The target was formylmethionine deformylase from Coriobacteriales: MVCDLVKDRAELTKAAQPATAEDSAVAQDVEDTLASLDDASCLAANQIGYPKAIGAYRDNRGRIHVLFNPAITSKMQPFKTQEGCLTKDEPSRVTRYRRIRVSYDALEAGKLVHHEKAFGDWYAEMVQHIVDHIAGAYV

The starting binder was a nanobody, numbered sequentially along its chain: DVQLQASGGGSVQAGGSLRLSCVASQNISSFFQMGWYRQVPGSQRERVALIRFEFTKYAGSVEGRFTISRDNAKNSIYLQMNNLKPEDSAVYYCRAGVPVPYWGQGTQVTVSS

Structure prediction before any mutation:
Amino acid sequence: MVCDLVKDRAELTKAAQPATAEDSAVAQDVEDTLASLDDASCLAANQIGYPKAIGAYRDNRGRIHVLFNPAITSKMQPFKTQEGCLTKDEPSRVTRYRRIRVSYDALEAGKLVHHEKAFGDWYAEMVQHIVDHIAGAYV
Amino acid sequence: DVQLQASGGGSVQAGGSLRLSCVASQNISSFFQMGWYRQVPGSQRERVALIRFEFTKYAGSVEGRFTISRDNAKNSIYLQMNNLKPEDSAVYYCRAGVPVPYWGQGTQVTVSS
Repeated sequence: MVCDLVKDRAELTKAAQPATAEDSAVAQDVEDTLASLDDASCLAANQIGYPKAIGAYRDNRGRIHVLFNPAITSKMQPFKTQEGCLTKDEPSRVTRYRRIRVSYDALEAGKLVHHEKAFGDWYAEMVQHIVDHIAGAYV
Repeated sequence: DVQLQASGGGSVQAGGSLRLSCVASQNISSFFQMGWYRQVPGSQRERVALIRFEFTKYAGSVEGRFTISRDNAKNSIYLQMNNLKPEDSAVYYCRAGVPVPYWGQGTQVTVSS
């Protein structure tokens, strides 16, 4: 289901709870909402009012990838950048890393399956932005 | 800070053409997604065209008449607007960035019948 975006800073700055396979409806709402927002590349569940550790990003073909419980396990090549976000009017000044490794789960046949994957450049920036939202950073 | 400067607007007769340019203050190869939007006073901004690498998407009202393109060497995206109609009159905005694109300043397009 496509959900309304949360603009309330107090709600956006609460750290999310770990997600389980029982949160499949939340993951679907994140996916549907991101799909309706062609001008955004990623979305976290708390941006649609769910305090769960779920986020999604869009690839260059427009396909959406949902991450459960993403955590950055290594990072290198820092750079400073400015990011826009649909739930914050002012851009955020952040330090990002061009190369990261991410531990996460994906929902496969009703079960969370663990993955670890390297992300670079745009996808690294998207996942770091998602992880910031999950942690309650105001970005 | 990232800045996006749109230009190329103006007045044109119906059936005419215009080319809009949007120049970024940083290397656009670092942008995942870029687009053109337009707004008529009293309405919401509407997406006209979007580009992600080689993928492009257009609003139905402009498909076949407008073309979005990018030139990484010039840090620019373009909107070629052909066969313009009075209903294409609006302020046009570029938008680009990661993870959510930034807004640029607008440029006025006026198409007279």

All structures and binding effects described here were computed, and none were measured.

## Step 1: F53S and Y102R

With F53S in CDR2 and Y102R in CDR3, predicted binding to the target diminished. The binder's F53 had rested against target N60 and W122, while its Y102 had hydrogen-bonded to the backbone of target E83 and lain against G84 and P91. The variant could not be placed reliably on the target. Losing either aromatic ring might have mattered, and the starting design remained the current lead.

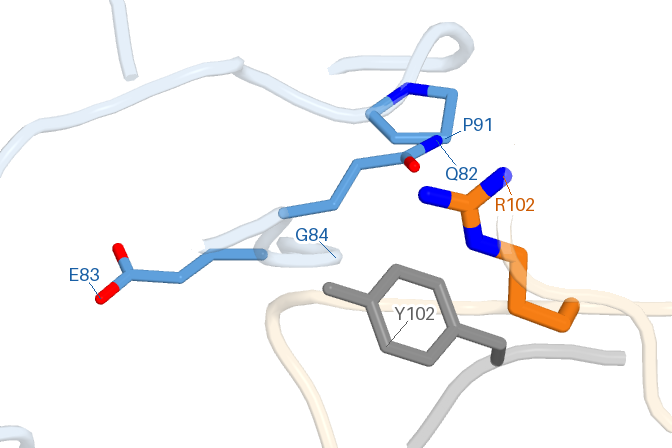
Y102R near target Q82, E83, G84 and P91, overlaid on the earlier design's pose, with the old side chain gray, the new one orange and target residues blue. In every panel, a dashed line is a polar contact in that particular model; the text counts only contacts that most of the models share.

## Step 2: F32L and K57T

Against the current lead, the F32L and K57T variant lost on predicted affinity. In CDR1, F32 had contacted target S41, D59, N60, W122, Y123 and M126, and in CDR2, K57 had formed a salt bridge with target D38. Leucine offers less surface than phenylalanine, and threonine has no charge. With no dependable model of the complex, both explanations remained tentative.

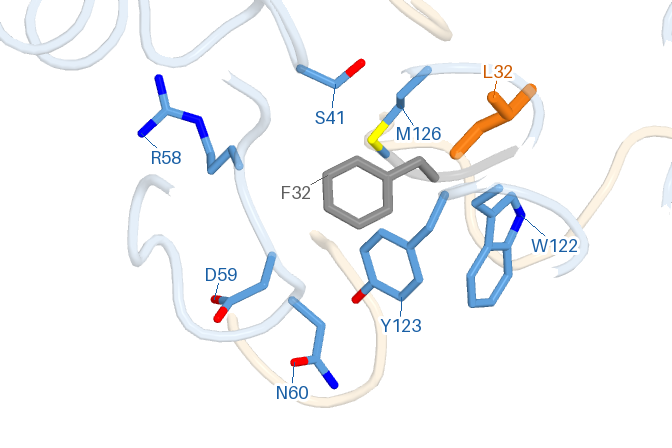
F32L overlaid on the earlier design's pose, near target S41, N60, W122, Y123 and M126.

## Step 3: S30R and P101A

Following S30R in CDR1 and P101A in CDR3, the binder was predicted to bind more strongly. S30 had made a backbone hydrogen bond with target W122. Arginine kept it, and its long, positive side chain added a hydrogen bond to target T81 and a salt bridge with E125. P101 had only grazed target D39, and the alanine made no lasting contact. The new charge pair was a plausible cause, although the replacements were not tested separately. Both were carried forward.

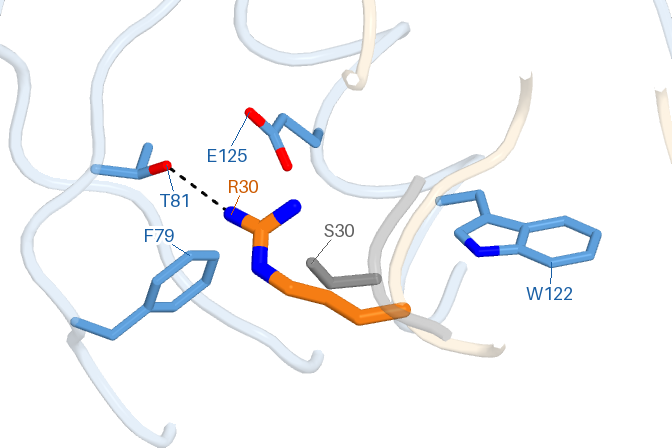
S30R with target F79, T81, W122 and E125.

## Step 4: V100I

The predicted affinity of the V100I variant came out far behind that of the current lead. This CDR3 valine had only brushed target D39, G84 and C85, yet with isoleucine no trustworthy binding pose emerged. Such light contacts did not explain so large an effect, though the position may have had little room for a longer side chain.

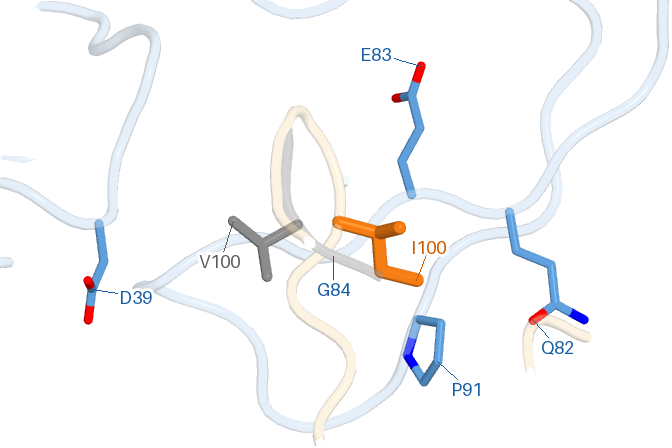
V100I with target D39, Q82, E83, G84 and P91.

## Step 5: G97K and P99I

The variant with G97K and P99I, both in CDR3, was expected to bind far more tightly than the current lead. P99 had sat against target C42, E83 and H129. Isoleucine kept these contacts, reached E125 and M126 on the target helix, and made a backbone-to-backbone hydrogen bond with target S41. Unlike proline, it has a backbone NH to donate.

Where G97 had made no stable contact, lysine hydrogen-bonded to the backbone of target D38, despite lying near the like-charged R58. The binder's Y37 and R95 also gained hydrogen bonds to D38, while its Q33 lost one. Fuller packing and better anchoring may both have helped, and the pair joined the current lead.

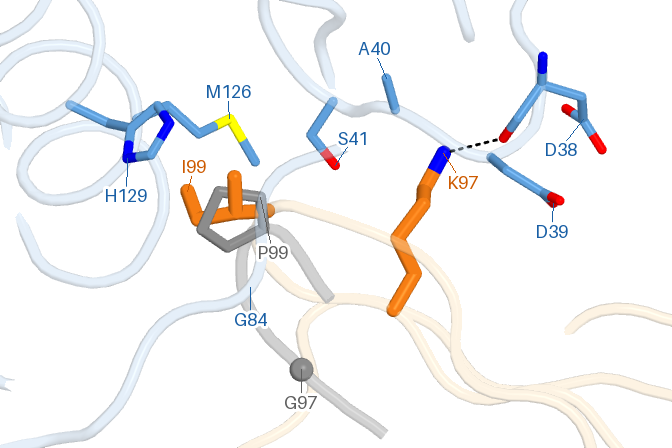
P99I and G97K with target D38, D39, S41, M126 and H129.

## Step 6: F32M and F53G

With F32M and F53G, modelled binding weakened. Methionine touched the same target residues as F32 had: D59, N60, W122, Y123 and M126. Glycine, lacking a side chain, retained only a trace of F53's contact with W122. A flexible methionine may have filled its site less well than a rigid ring, or glycine may have loosened CDR2.

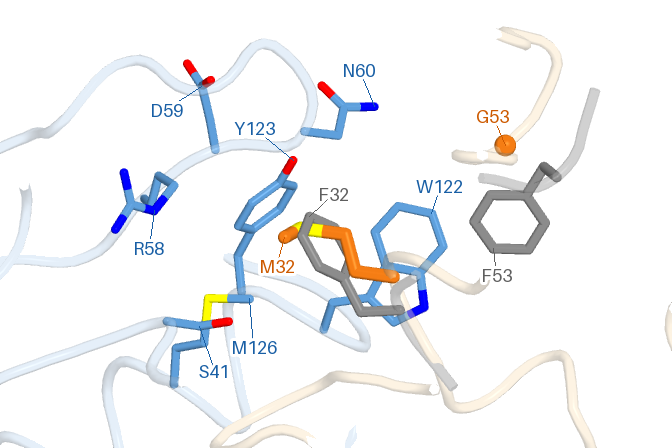
F32M and F53G with target D59, N60, W122, Y123 and M126.

## Step 7: F53A

Against the current lead, the F53A variant roughly tied on predicted affinity and was not adopted. Alanine gave up the ring's packing against target W122, so that contact appeared dispensable. This shifted suspicion toward Y102R in step 1 and F32M in step 6, although serine and glycine need not behave like alanine.

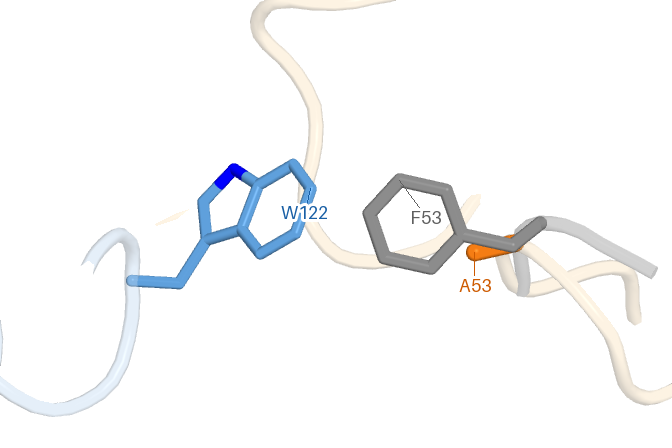
F53A beside target W122.

## Step 8: F32Y and R95S

Following F32Y and R95S, the binder was expected to hold the target more weakly. Tyrosine kept most of F32's packing and added hydrogen bonds to the backbone of target R58, D59 and N60. In CDR3, however, R95 had formed salt bridges with target D38 and D39 and a hydrogen bond to the D38 backbone, all of which serine lost. Giving up a positive charge at this acidic loop was the likelier cost.

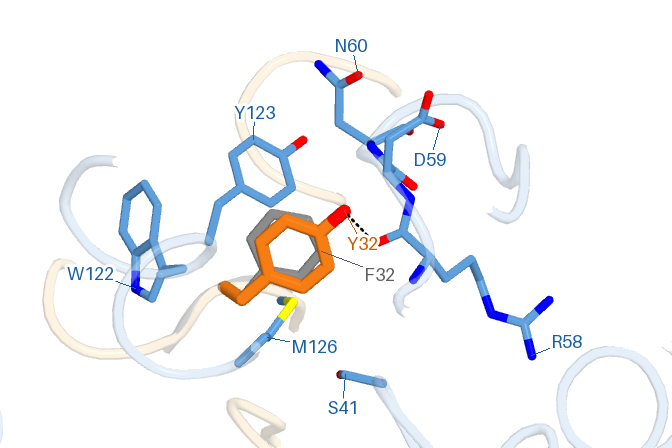
F32Y with target R58, D59, N60, W122, Y123 and M126.

## Step 9: F31M and Y102E

The computed affinity of the F31M and Y102E variant fell far below the current lead's. At CDR1 position 31, both old and new side chains only skimmed target W122. Y102 had hydrogen-bonded to the backbone of target G84, whereas glutamate found no steady partner. A negative charge near target E83 may have been unwelcome, but arginine had also accompanied a predicted decline, so losing tyrosine was the simpler inference.

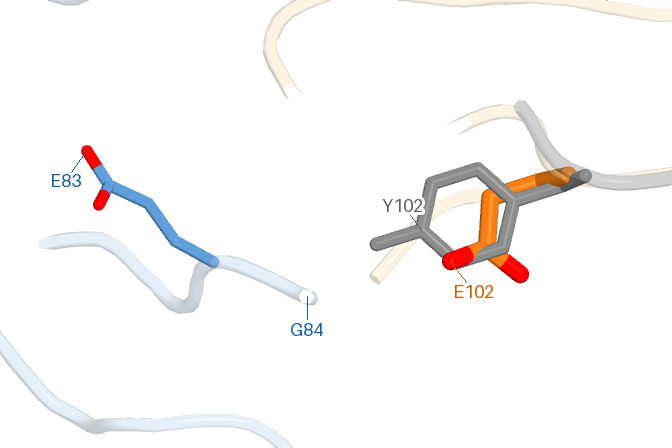
Y102E near target E83 and G84.

## Step 10: V98I and Y102D

The V98I and Y102D variant was predicted to bind much less tightly than the current lead. In CDR3, isoleucine preserved V98's backbone hydrogen bond with target S41, while aspartate lost Y102's bond to G84. As in steps 6, 8 and 9, the binder's framework W103 also lost its hydrogen bond to target D39. Tyrosine again looked useful, though V98I could have shared the blame.

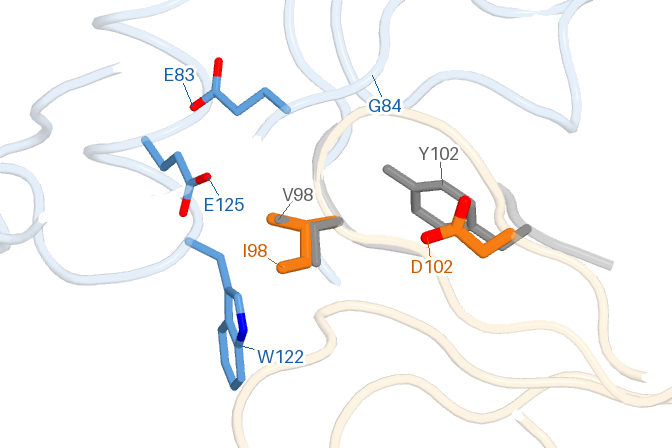
V98I and Y102D with target E83, G84, W122 and E125.

## Step 11: R52T

With R52T alone, in CDR2, predicted binding improved. Arginine had lain against target N60 and hydrogen-bonded to its backbone; threonine kept only the packing. Nearby, the binder's Q33 gained a hydrogen bond to N60, and its F55 settled against target N60 and R61. Removing a bulky positive side chain near target R58 and R61 probably let these neighbours fit better. This variant became the current lead.

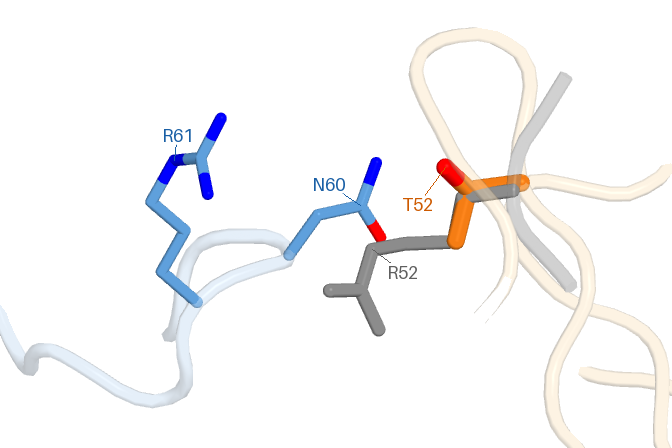
R52T with target N60 and R61.

## Step 12: F32S and K97R

Against the current lead, the F32S and K97R variant lost heavily on predicted affinity. Of F32's broad contact with the target, serine retained only W122. Arginine kept K97's hydrogen bond to the target D38 backbone and stayed near R58, while adding a salt bridge with D38 and a hydrogen bond to S41. These polar gains apparently could not make up for the missing ring.

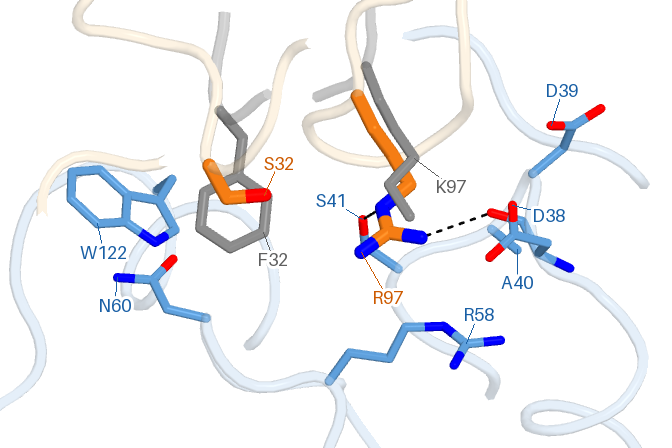
K97R and F32S with target D38, S41, R58, N60 and W122.

## Step 13: F31M and V98N

Following F31M and V98N, modelled binding was much weaker. Methionine lost F31's faint touch on target W122, and asparagine kept V98's backbone bond with target S41. These small changes hardly explained the outcome. Elsewhere, the binder's R30 lost its backbone bond with W122 and its F32 left target D59 and N60, suggesting that CDR1 had shifted.

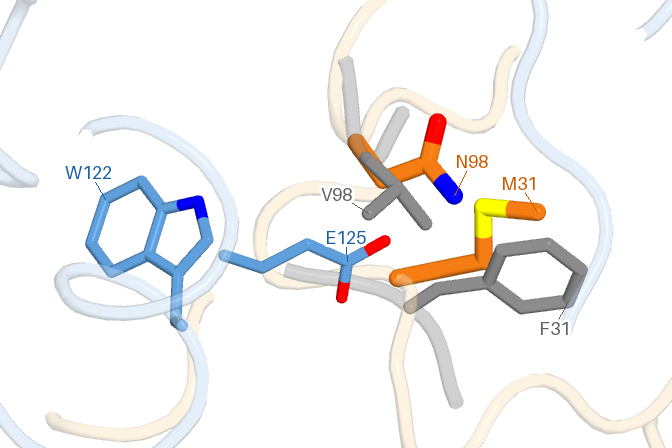
V98N and F31M with target W122 and E125.

## Step 14: F31M and F32S

The expected affinity of the F31M and F32S variant came out far behind the current lead's. M31 again lost the light contact with target W122. S32 hydrogen-bonded to target N60 and touched W122, but gave up F32's packing on D59, Y123 and M126. That lost surface offered a ready explanation, although F31 may also have supported the shape of CDR1.

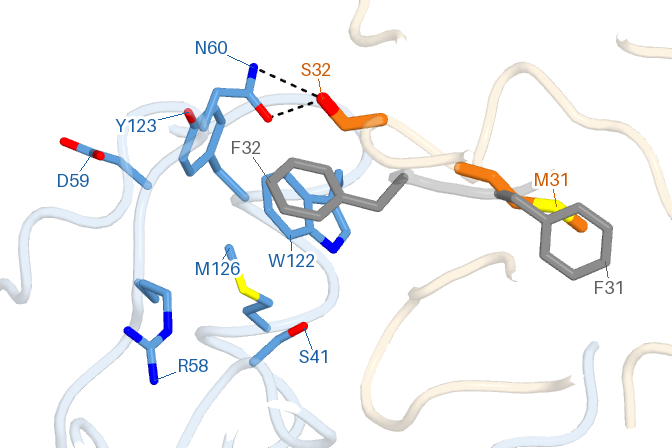
F32S and F31M with target D59, N60, W122, Y123 and M126.

## Step 15: V98R and V100M

The V98R and V100M variant was predicted to bind far less tightly than the current lead. Methionine lay against target G84, C85 and L86, as V100 did by this stage. Arginine kept V98's backbone bond with target S41 and added hydrogen bonds to T81 and the Q82 backbone, plus a salt bridge with E125. However, the binder's R30 already used T81 and E125, and it lost its T81 packing and W122 backbone bond. The arginines may have competed, or methionine may have been too long, as suspected for isoleucine at position 100.

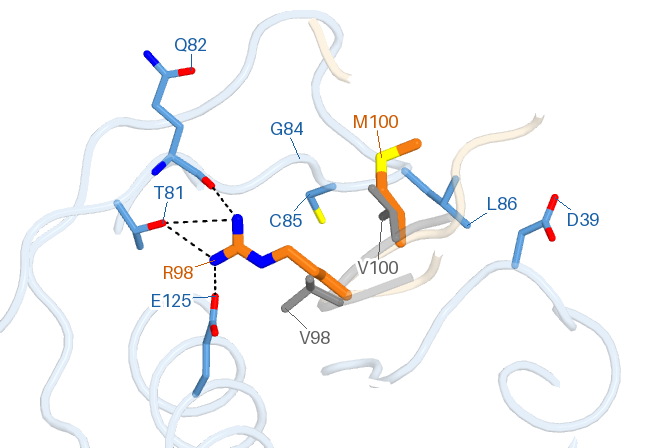
V98R and V100M with target T81, Q82, G84, C85, L86 and E125.

## The design and its target

The best design overall came from step 11 and carried S30R, R52T, G97K, P99I and P101A. It had a confidently modelled interface and was predicted to bind far better than the start.

Its sequence was: DVQLQASGGGSVQAGGSLRLSCVASQNISRFFQMGWYRQVPGSQRERVALITFEFTKYAGSVEGRFTISRDNAKNSIYLQMNNLKPEDSAVYYCRAKVIVAYWGQGTQVTVSS

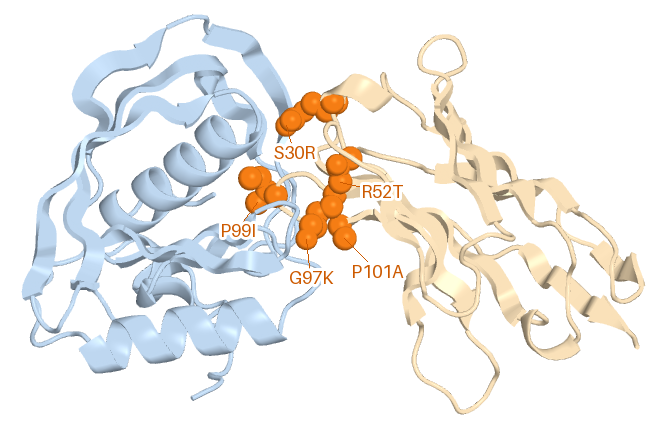
The whole final complex, with the target pale blue, the binder pale orange and side chains that differ from the start as orange spheres.

The predictions favored hydrophobic packing at the heart of the interface: binder F32 against target W122, Y123 and M126, I99 against target C42, M126 and H129, and a compact V100 against target G84, C85 and L86. Around these, they favored positive side chains facing acidic patches, with binder R30 at target E125, and R95 and K97 at the D38–D39 loop. Binder Y37, W103 and the A101 backbone added hydrogen bonds to that loop. Near target N60 and R61, a small neutral threonine at binder position 52 was preferred to arginine, while the ring at 53 was optional.

The predictions argued against lengthening V100, shrinking F32, removing the charge at 95, or replacing F31, V98 or Y102. Of these warnings, only the one against V100I rested on an isolated replacement. Extra hydrogen bonds and salt bridges did not ensure better predicted binding when they came at the expense of existing packing or charge pairs.